The starting design is a minibinder of 84 residues that lays its first two helices, and the loop between them, against a mostly looped surface of its target, a DUF3347 domain-containing protein from Taibaiella.

Target sequence: MKSITAIIASVFMGTAAWAQSNQSILDAYLKVKNDLVQSNNKQVAADVTVLQQAVKSTPAFGEKAALEQAIGKMAGTTAIDKQRAAFSEVSAIIWKTVKAGKGISQPVYYQYCPMKKSYWLSTDAAIKNPYYGSQMLTCGKTVETLK

Starting design: QVDEWVLEFDEPMAAEFSRYKFNEYRAEGYSDEEAVRRAWAYVREIGERLARRSPEGRRAYERLRRGFRRFLRRNGLERYLSFE

Predicted complex (target, then binder):
Amino acid sequence: MKSITAIIASVFMGTAAWAQSNQSILDAYLKVKNDLVQSNNKQVAADVTVLQQAVKSTPAFGEKAALEQAIGKMAGTTAIDKQRAAFSEVSAIIWKTVKAGKGISQPVYYQYCPMKKSYWLSTDAAIKNPYYGSQMLTCGKTVETLK
Amino acid sequence: QVDEWVLEFDEPMAAEFSRYKFNEYRAEGYSDEEAVRRAWAYVREIGERLARRSPEGRRAYERLRRGFRRFLRRNGLERYLSFE
């Protein structure tokens, strides 16, 4: 029993080391982005908490404090307009973070909505606008690509 | 000033904007035909205003026209292609 527990704990310590990767932050961010695309404000609120924990559990990196502050503006609300209003700043900081680091396993697209003058990241080149959702799902363009 | 974000539209974005206005009128209870007419009237007013200001605005208006046709074709509204 305790030997199996120690093996599990050892595996979790190893996963904690790679949980510092920008990939974990990006994956949590993408869930929030997709919830905004679906206009699912309750799920946005839940997934923002997951994103907060992903950032918190990542040891120091240059943008960490700014990112925590920006995510904090999204947290604690189910008002979709307030969640969307804060989202572009979060997106810009994560874009800077993933461009500066390593460990991203796939292309990342930096996308832009002219009507909102606001940005987001996606691992899908197809435009799915998180600021309008289904109201203007394909309104946007890719302005930069990280390969 | 209010219309300048339209200058950044390509034809696909203009089509999405047209669909957005159409859906707003549909949500207000207008039929497909009336919603198309009202959506075009809205889009046309923006395009005409921009076209009077500059050659860039004229080109934006042409993108709005093409975008509206694209919206109609992609949403099963081809019967309304005479919208102008």

In the binder's first helix, Trp5 rests on target Pro114 and Met115, and Glu8 on Pro114. Phe9, in the loop, touches Met115. In the second helix, Met13 sits against target Pro114, Cys139 and Gly140, Phe17 against Met115 and Met136, and Tyr20 against Gln135 and Met136. Binder Glu16 hydrogen-bonds to Thr138 and the Leu137 backbone, and Arg19 to the Ser134 backbone. Throughout, residues numbered above 100 are the target's and the rest are the binder's.

All structures and outcomes here are computed predictions about the interface, not measurements. Each candidate is made from the incumbent, the best design so far, and compared with it.

Is lysine in place of Met13 bad news for predicted binding?

Result: Yes, very bad news. Methionine fits against target Pro114, Cys139 and Gly140, whereas the lysine candidate has no reliable placement on the target. A charged amine is probably costly in this largely nonpolar niche. The incumbent stays.

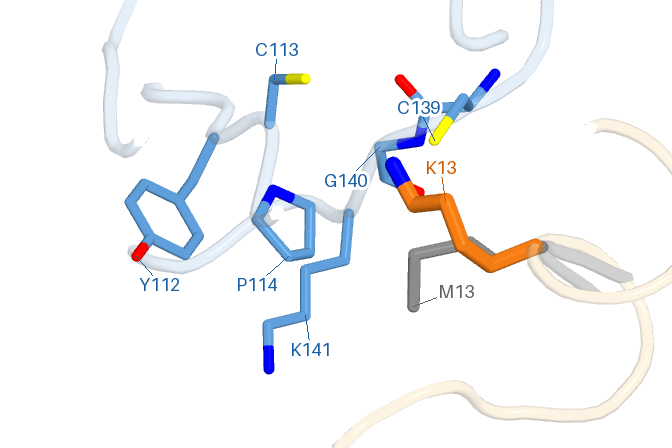
Lysine in place of Met13, laid onto the earlier pose near Pro114, Cys139 and Gly140, with the old side chain gray, the new one orange and target residues blue. Dashes in these pictures mark polar contacts in a single prediction; the discussion ignores those that don't recur across predictions.

With valine in place of Trp5, methionine in place of Phe9 and tyrosine in place of Met13, is the candidate predicted to bind better or worse?

Result: Far worse than the incumbent. The original side chains together cover target Pro114, Met115, Cys139 and Gly140, and without them no dependable pose emerges. Shrinking one and enlarging another may spoil the fit, but no single swap can be blamed.

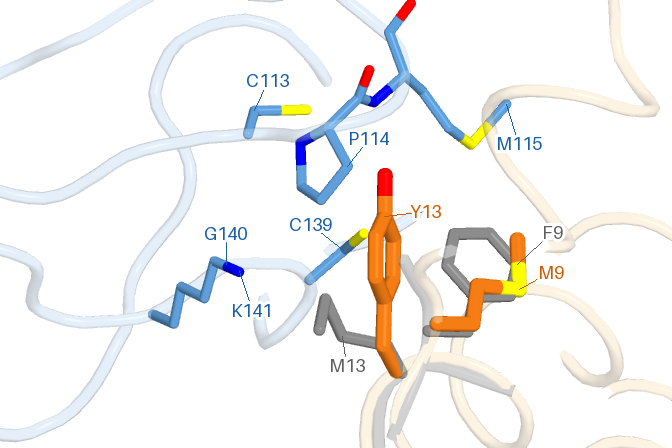
Tyrosine at 13 and methionine at 9, laid onto the earlier pose near Pro114, Met115 and Cys139.

Would arginine in place of Pro12 make predicted binding weaker or stronger?

Result: Stronger, most likely. Proline, early in the second helix, has no lasting target contact. Arginine hydrogen-bonds to the backbone of target Thr138 and Gly140, while Phe9 slips off Met115. The new bonds may help, as may relief from proline's rigid ring. This candidate becomes the incumbent.

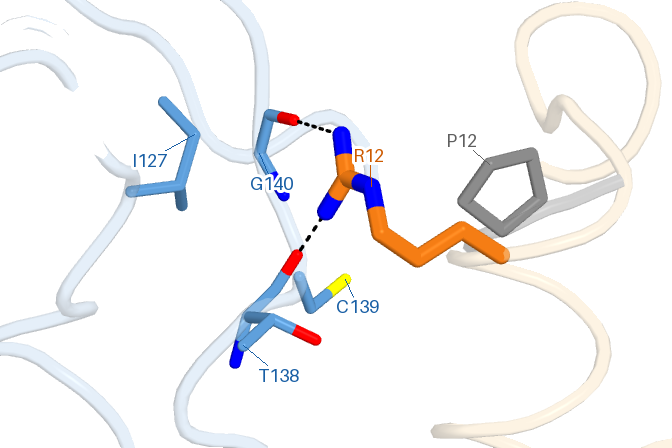
Arginine in place of Pro12, beside Thr138, Cys139 and Gly140.

Is it bad news for predicted binding to put proline in place of Asp3, phenylalanine in place of Tyr20 and alanine in place of Leu50?

Result: No, it is good news, and all three swaps carry forward. Positions 3, in a loop, and 50, in the third helix, stay clear of the target. Phenylalanine keeps the packing on target Gln135 and Met136 but drops a contact that tyrosine makes with Tyr132 in the preceding design. Phe9 returns to Met115. The hydroxyl at 20 looks dispensable, though the gain belongs to the set.

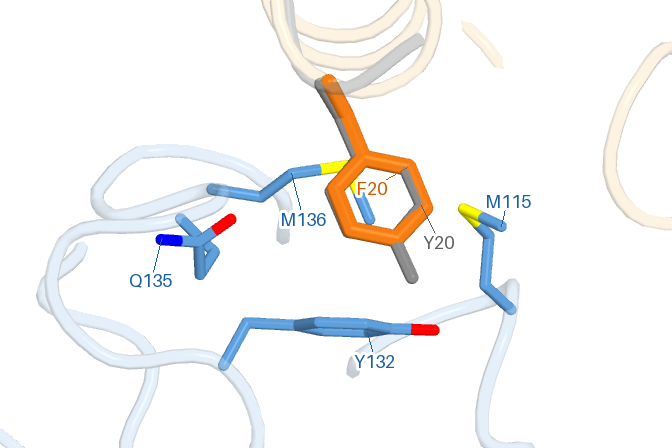
Phenylalanine in place of Tyr20, with Tyr132, Gln135 and Met136.

Would arginine in place of Ser82 give better or worse predicted binding?

Result: Neither; about the same. Both side chains, in the loop at the binder's tail, lack any steady target contact, so the added charge presumably finds no partner. Ser82 stays.

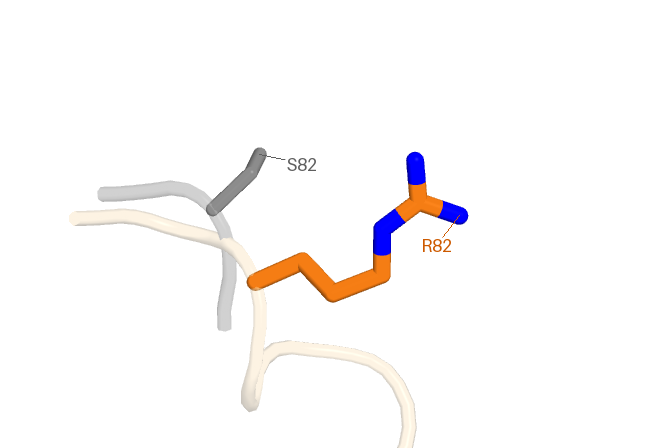
Arginine in place of Ser82, with no target residue close enough to draw.

With arginine in place of Glu62, is binding expected to be weaker or stronger?

Result: Probably neither; roughly equal. The swap reverses a charge in the fourth helix, away from the target both before and after. The incumbent stands.

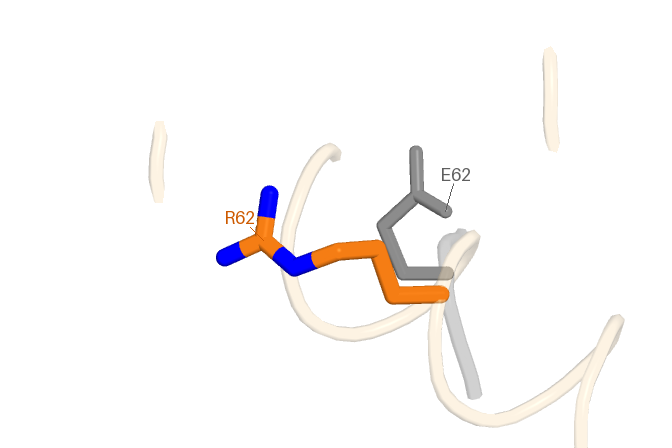
Arginine in place of Glu62, with no target residue within drawing range.

Are serine in place of Arg12 and tryptophan in place of Glu16 bad news for modelled binding?

Result: Yes, very much so. Serine only grazes target Thr138, giving up arginine's backbone bonds. Tryptophan spreads over Gln135, Met136 and Leu137 and hydrogen-bonds to Thr138, but loses glutamate's bond to the Leu137 backbone. Phe17 also leaves Met136. The bulky ring may disturb the seating of the helix, though the swaps cannot be separated here. Neither is kept.

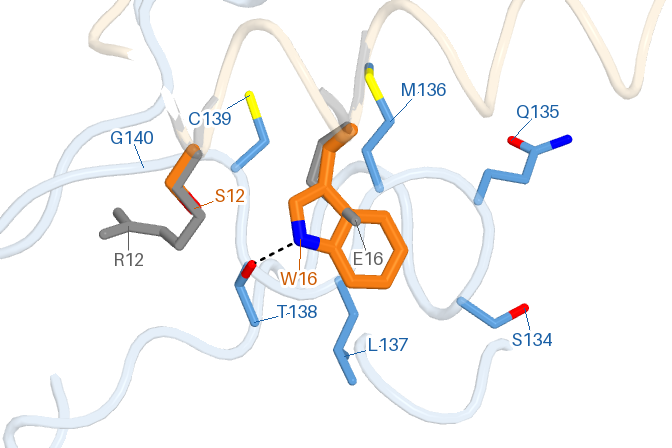
Tryptophan at 16 and serine at 12, along the target stretch from Ser134 to Gly140.

Would tryptophan in place of Arg12, with phenylalanine in place of Met13, be predicted to bind better or worse?

Result: Far worse than the incumbent. Arginine's backbone bonds and methionine's fit against target Pro114, Cys139 and Gly140 give way to an uncertain pose. Adjacent aromatic rings may be too bulky here, and either could be responsible.

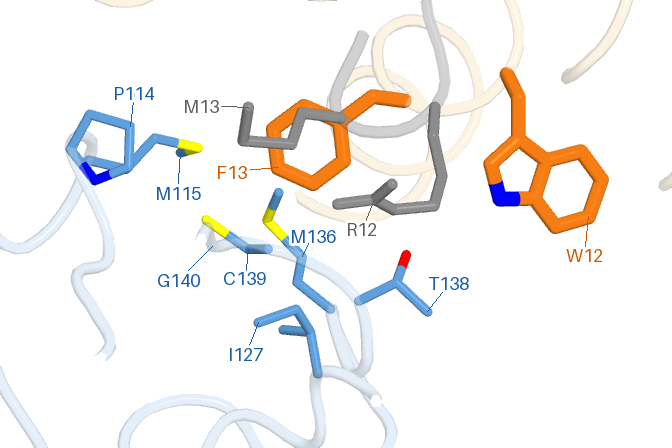
Phenylalanine at 13 and tryptophan at 12, with Pro114, Thr138, Cys139 and Gly140.

Would glycine in place of Arg12 weaken or strengthen predicted binding?

Result: Probably neither; the two are roughly level. Glycine forfeits the bonds to the backbone of target Thr138 and Gly140 and makes no steady contact of its own. Those bonds therefore seem to be worth little on balance, and arginine's earlier gain may owe something to removing proline. Arg12 stays.

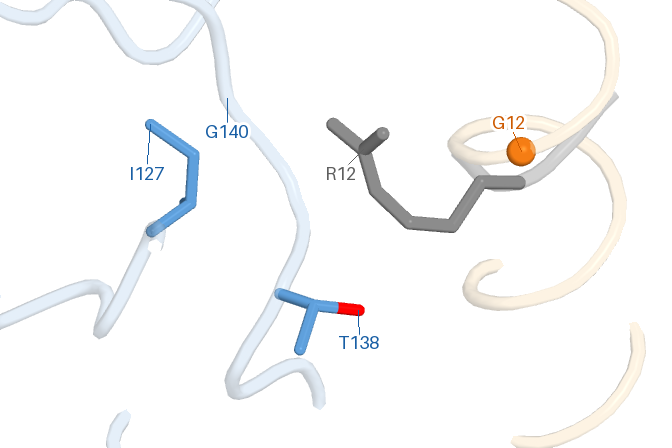
Glycine in place of Arg12, near Ile127, Thr138 and Gly140.

Is it bad news for predicted binding to have tryptophan in place of Arg12, leucine in place of Met13 and phenylalanine in place of Arg19?

Result: Yes, severely, and the incumbent stays. The model cannot place this candidate with confidence. Phenylalanine cannot reproduce Arg19's side-chain bonding to the target Ser134 backbone, and branched leucine may not follow methionine's flexible path among Pro114, Cys139 and Gly140. With tryptophan also present, the cause remains open.

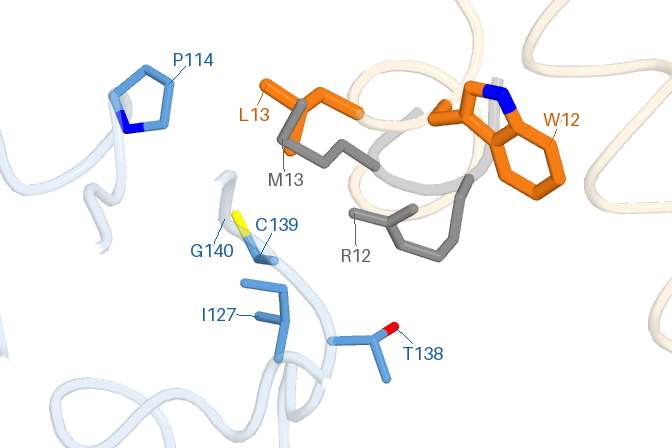
Leucine at 13 and tryptophan at 12, with Pro114, Thr138, Cys139 and Gly140.

Would leucine in place of Glu16 be expected to bind better or worse?

Result: Worse than the incumbent. Glutamate lies on target Met136 and Thr138 and hydrogen-bonds to the Leu137 backbone. Leucine settles on Thr138 and Cys139 but has no polar group to make that bond. Arg12 gains a bond to Thr138, while Arg19 loses its bond to Ser134. Packing alone seems insufficient at 16.

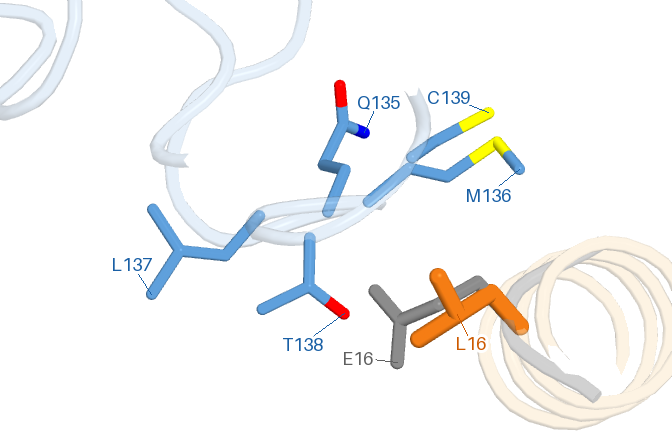
Leucine in place of Glu16, with Met136, Leu137, Thr138 and Cys139.

With tyrosine in place of Phe9, is modelled binding weaker or stronger?

Result: Much weaker, most likely. The ring moves from target Met115 to Pro114 and Cys139, and Arg19 loses its bond to the Ser134 backbone. The added hydroxyl may fit poorly in these nonpolar surroundings and nudge the binder out of position. Phe9 stays.

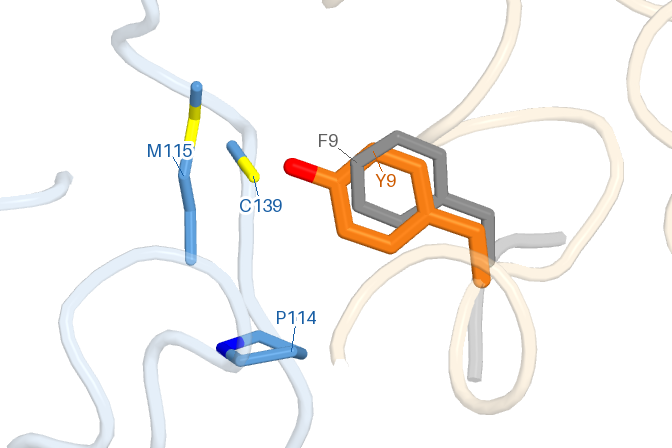
Tyrosine in place of Phe9, with Pro114, Met115 and Cys139.

Are glutamine in place of Glu16, histidine in place of Phe17 and tyrosine in place of Phe20 bad news for predicted binding?

Result: Yes, they are bad news, and none is kept. Glutamine bonds to target Thr138 but loses Met136 and the Leu137 backbone. Histidine keeps Met115 but also lets go of Met136. Tyrosine packs as phenylalanine does, and Phe9 picks up Cys139. Thinner cover of Met136 and the missing backbone bond are plausible causes, though neither is isolated.

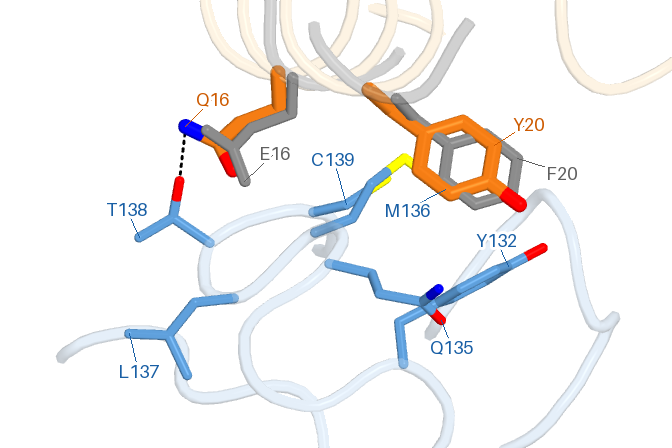
Glutamine at 16 and tyrosine at 20, with Gln135, Met136, Leu137 and Thr138.

Would threonine in place of Phe9 give better or worse predicted binding?

Result: Worse than the incumbent. The short, polar side chain loses phenylalanine's contact with target Met115, and a new hydrogen bond from Glu8 to Tyr112 apparently does not compensate. Taken with the tyrosine candidate, this suggests that position 9 prefers a large, wholly nonpolar group.

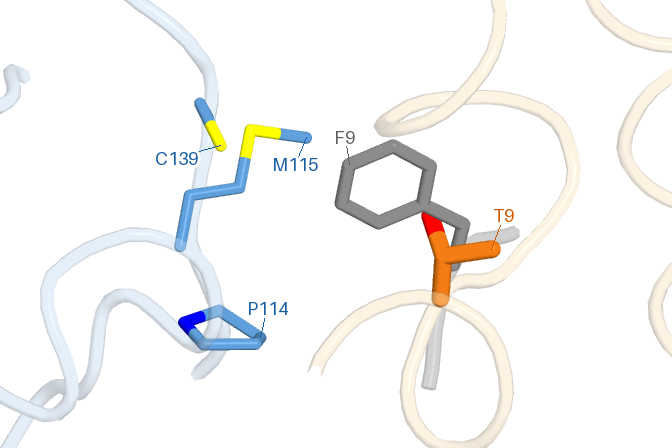
Threonine in place of Phe9, near Pro114, Met115 and Cys139.

With proline in place of Glu4 and lysine in place of Glu24, is binding predicted to be weaker or stronger?

Result: Stronger, most likely, and both swaps enter the incumbent. Neither position, in the first and second helices respectively, holds the target before or after, so their contacts do not explain the gain. Proline might steady the start of its helix, or the loss of negative charge might help.

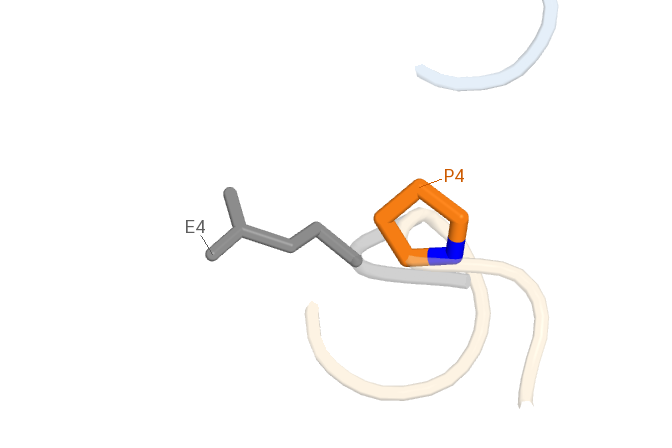
Proline in place of Glu4, with no target residue near enough to show.

Is glycine in place of Glu8 bad news for expected binding?

Result: Yes, very bad news. Glutamate packs against target Pro114, whereas glycine merely brushes Lys141, and Glu16 loses a bond that it makes to the Thr138 backbone in the incumbent. Glycine probably both leaves a gap and loosens the first helix. Glu8 stays.

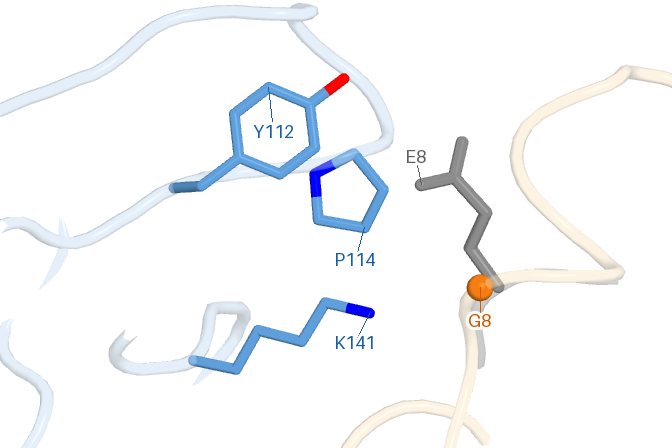
Glycine in place of Glu8, with Tyr112, Pro114 and Lys141.

Would lysine in place of Trp5 be predicted to bind better or worse?

Result: Far worse than the incumbent. Tryptophan's broad ring covers target Pro114 and Met115, while lysine only skims Pro114. Phe9 gains Pro114 and Phe20 gains Tyr132, but Phe17 loses Met136. A slender, charged chain seems a poor cover for this nonpolar patch.

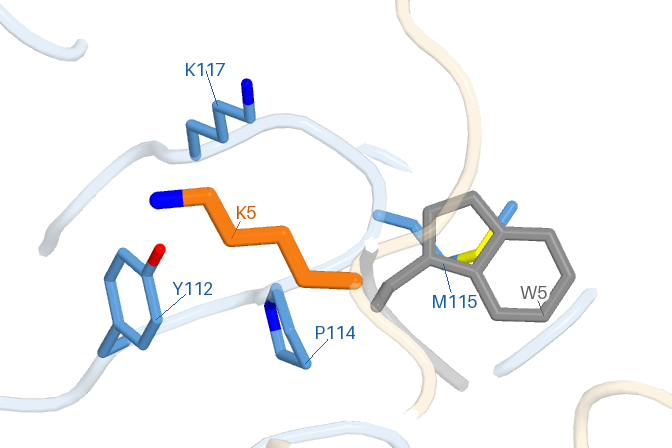
Lysine in place of Trp5, with Pro114, Met115 and Lys117.

Would asparagine in place of Arg12 make predicted binding weaker or stronger?

Result: Stronger, most likely, and the swap is kept. Asparagine gives up the bond to target Gly140 but hydrogen-bonds to both the backbone and the side chain of Thr138, while Glu16 gains packing on Cys139. A short amide may make these bonds at less cost in flexibility than long arginine, which would explain why it improves on arginine where glycine only draws level.

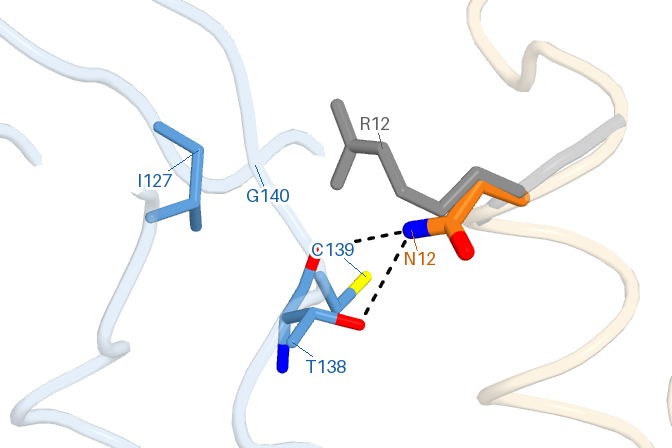
Asparagine in place of Arg12, with Thr138, Cys139 and Gly140.

This candidate is the best design overall, with a confidently modelled interface and far better predicted binding than the start. It carries Pro3, Pro4, Asn12, Phe20, Lys24 and Ala50.

Final design: QVPPWVLEFDENMAAEFSRFKFNKYRAEGYSDEEAVRRAWAYVREIGERAARRSPEGRRAYERLRRGFRRFLRRNGLERYLSFE

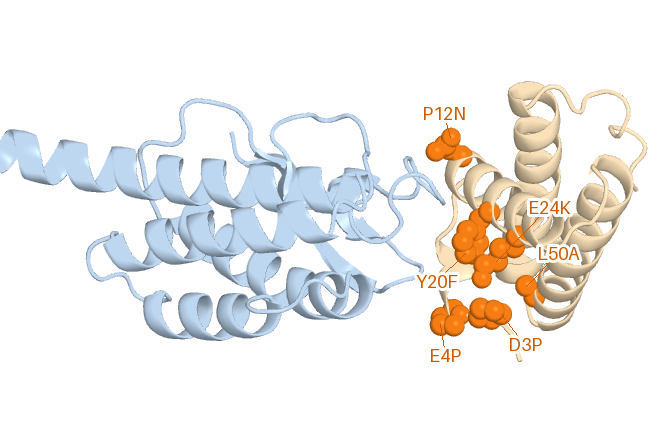
The final complex, with the target pale blue, the binder pale orange and the side chains that differ from the start as orange spheres.

For this target, the predictions favor nonpolar cover over Pro114, Met115 and Met136, together with hydrogen bonds to the loop from Ser134 to Thr138. The cover comes from a broad aromatic ring at binder position 5, phenylalanine at 9 and flexible methionine at 13, with Glu8 also leaning on Pro114. Phenylalanines at 17 and 20 extend it over Met136, though neither is tested alone. For the polar contacts, the predictions favor a short amide at 12 facing Thr138 and glutamate at 16 reaching the Leu137 and Thr138 backbone. Arg19, also untested alone, bonds to the Ser134 and Gln135 backbone.

The predictions disfavor lysine at 5 or 13, glycine at 8, a hydroxyl-bearing side chain at 9 and a purely nonpolar one at 16. Bulky rings at 12, 13 and 16 also warrant caution, although they appear only in combined swaps.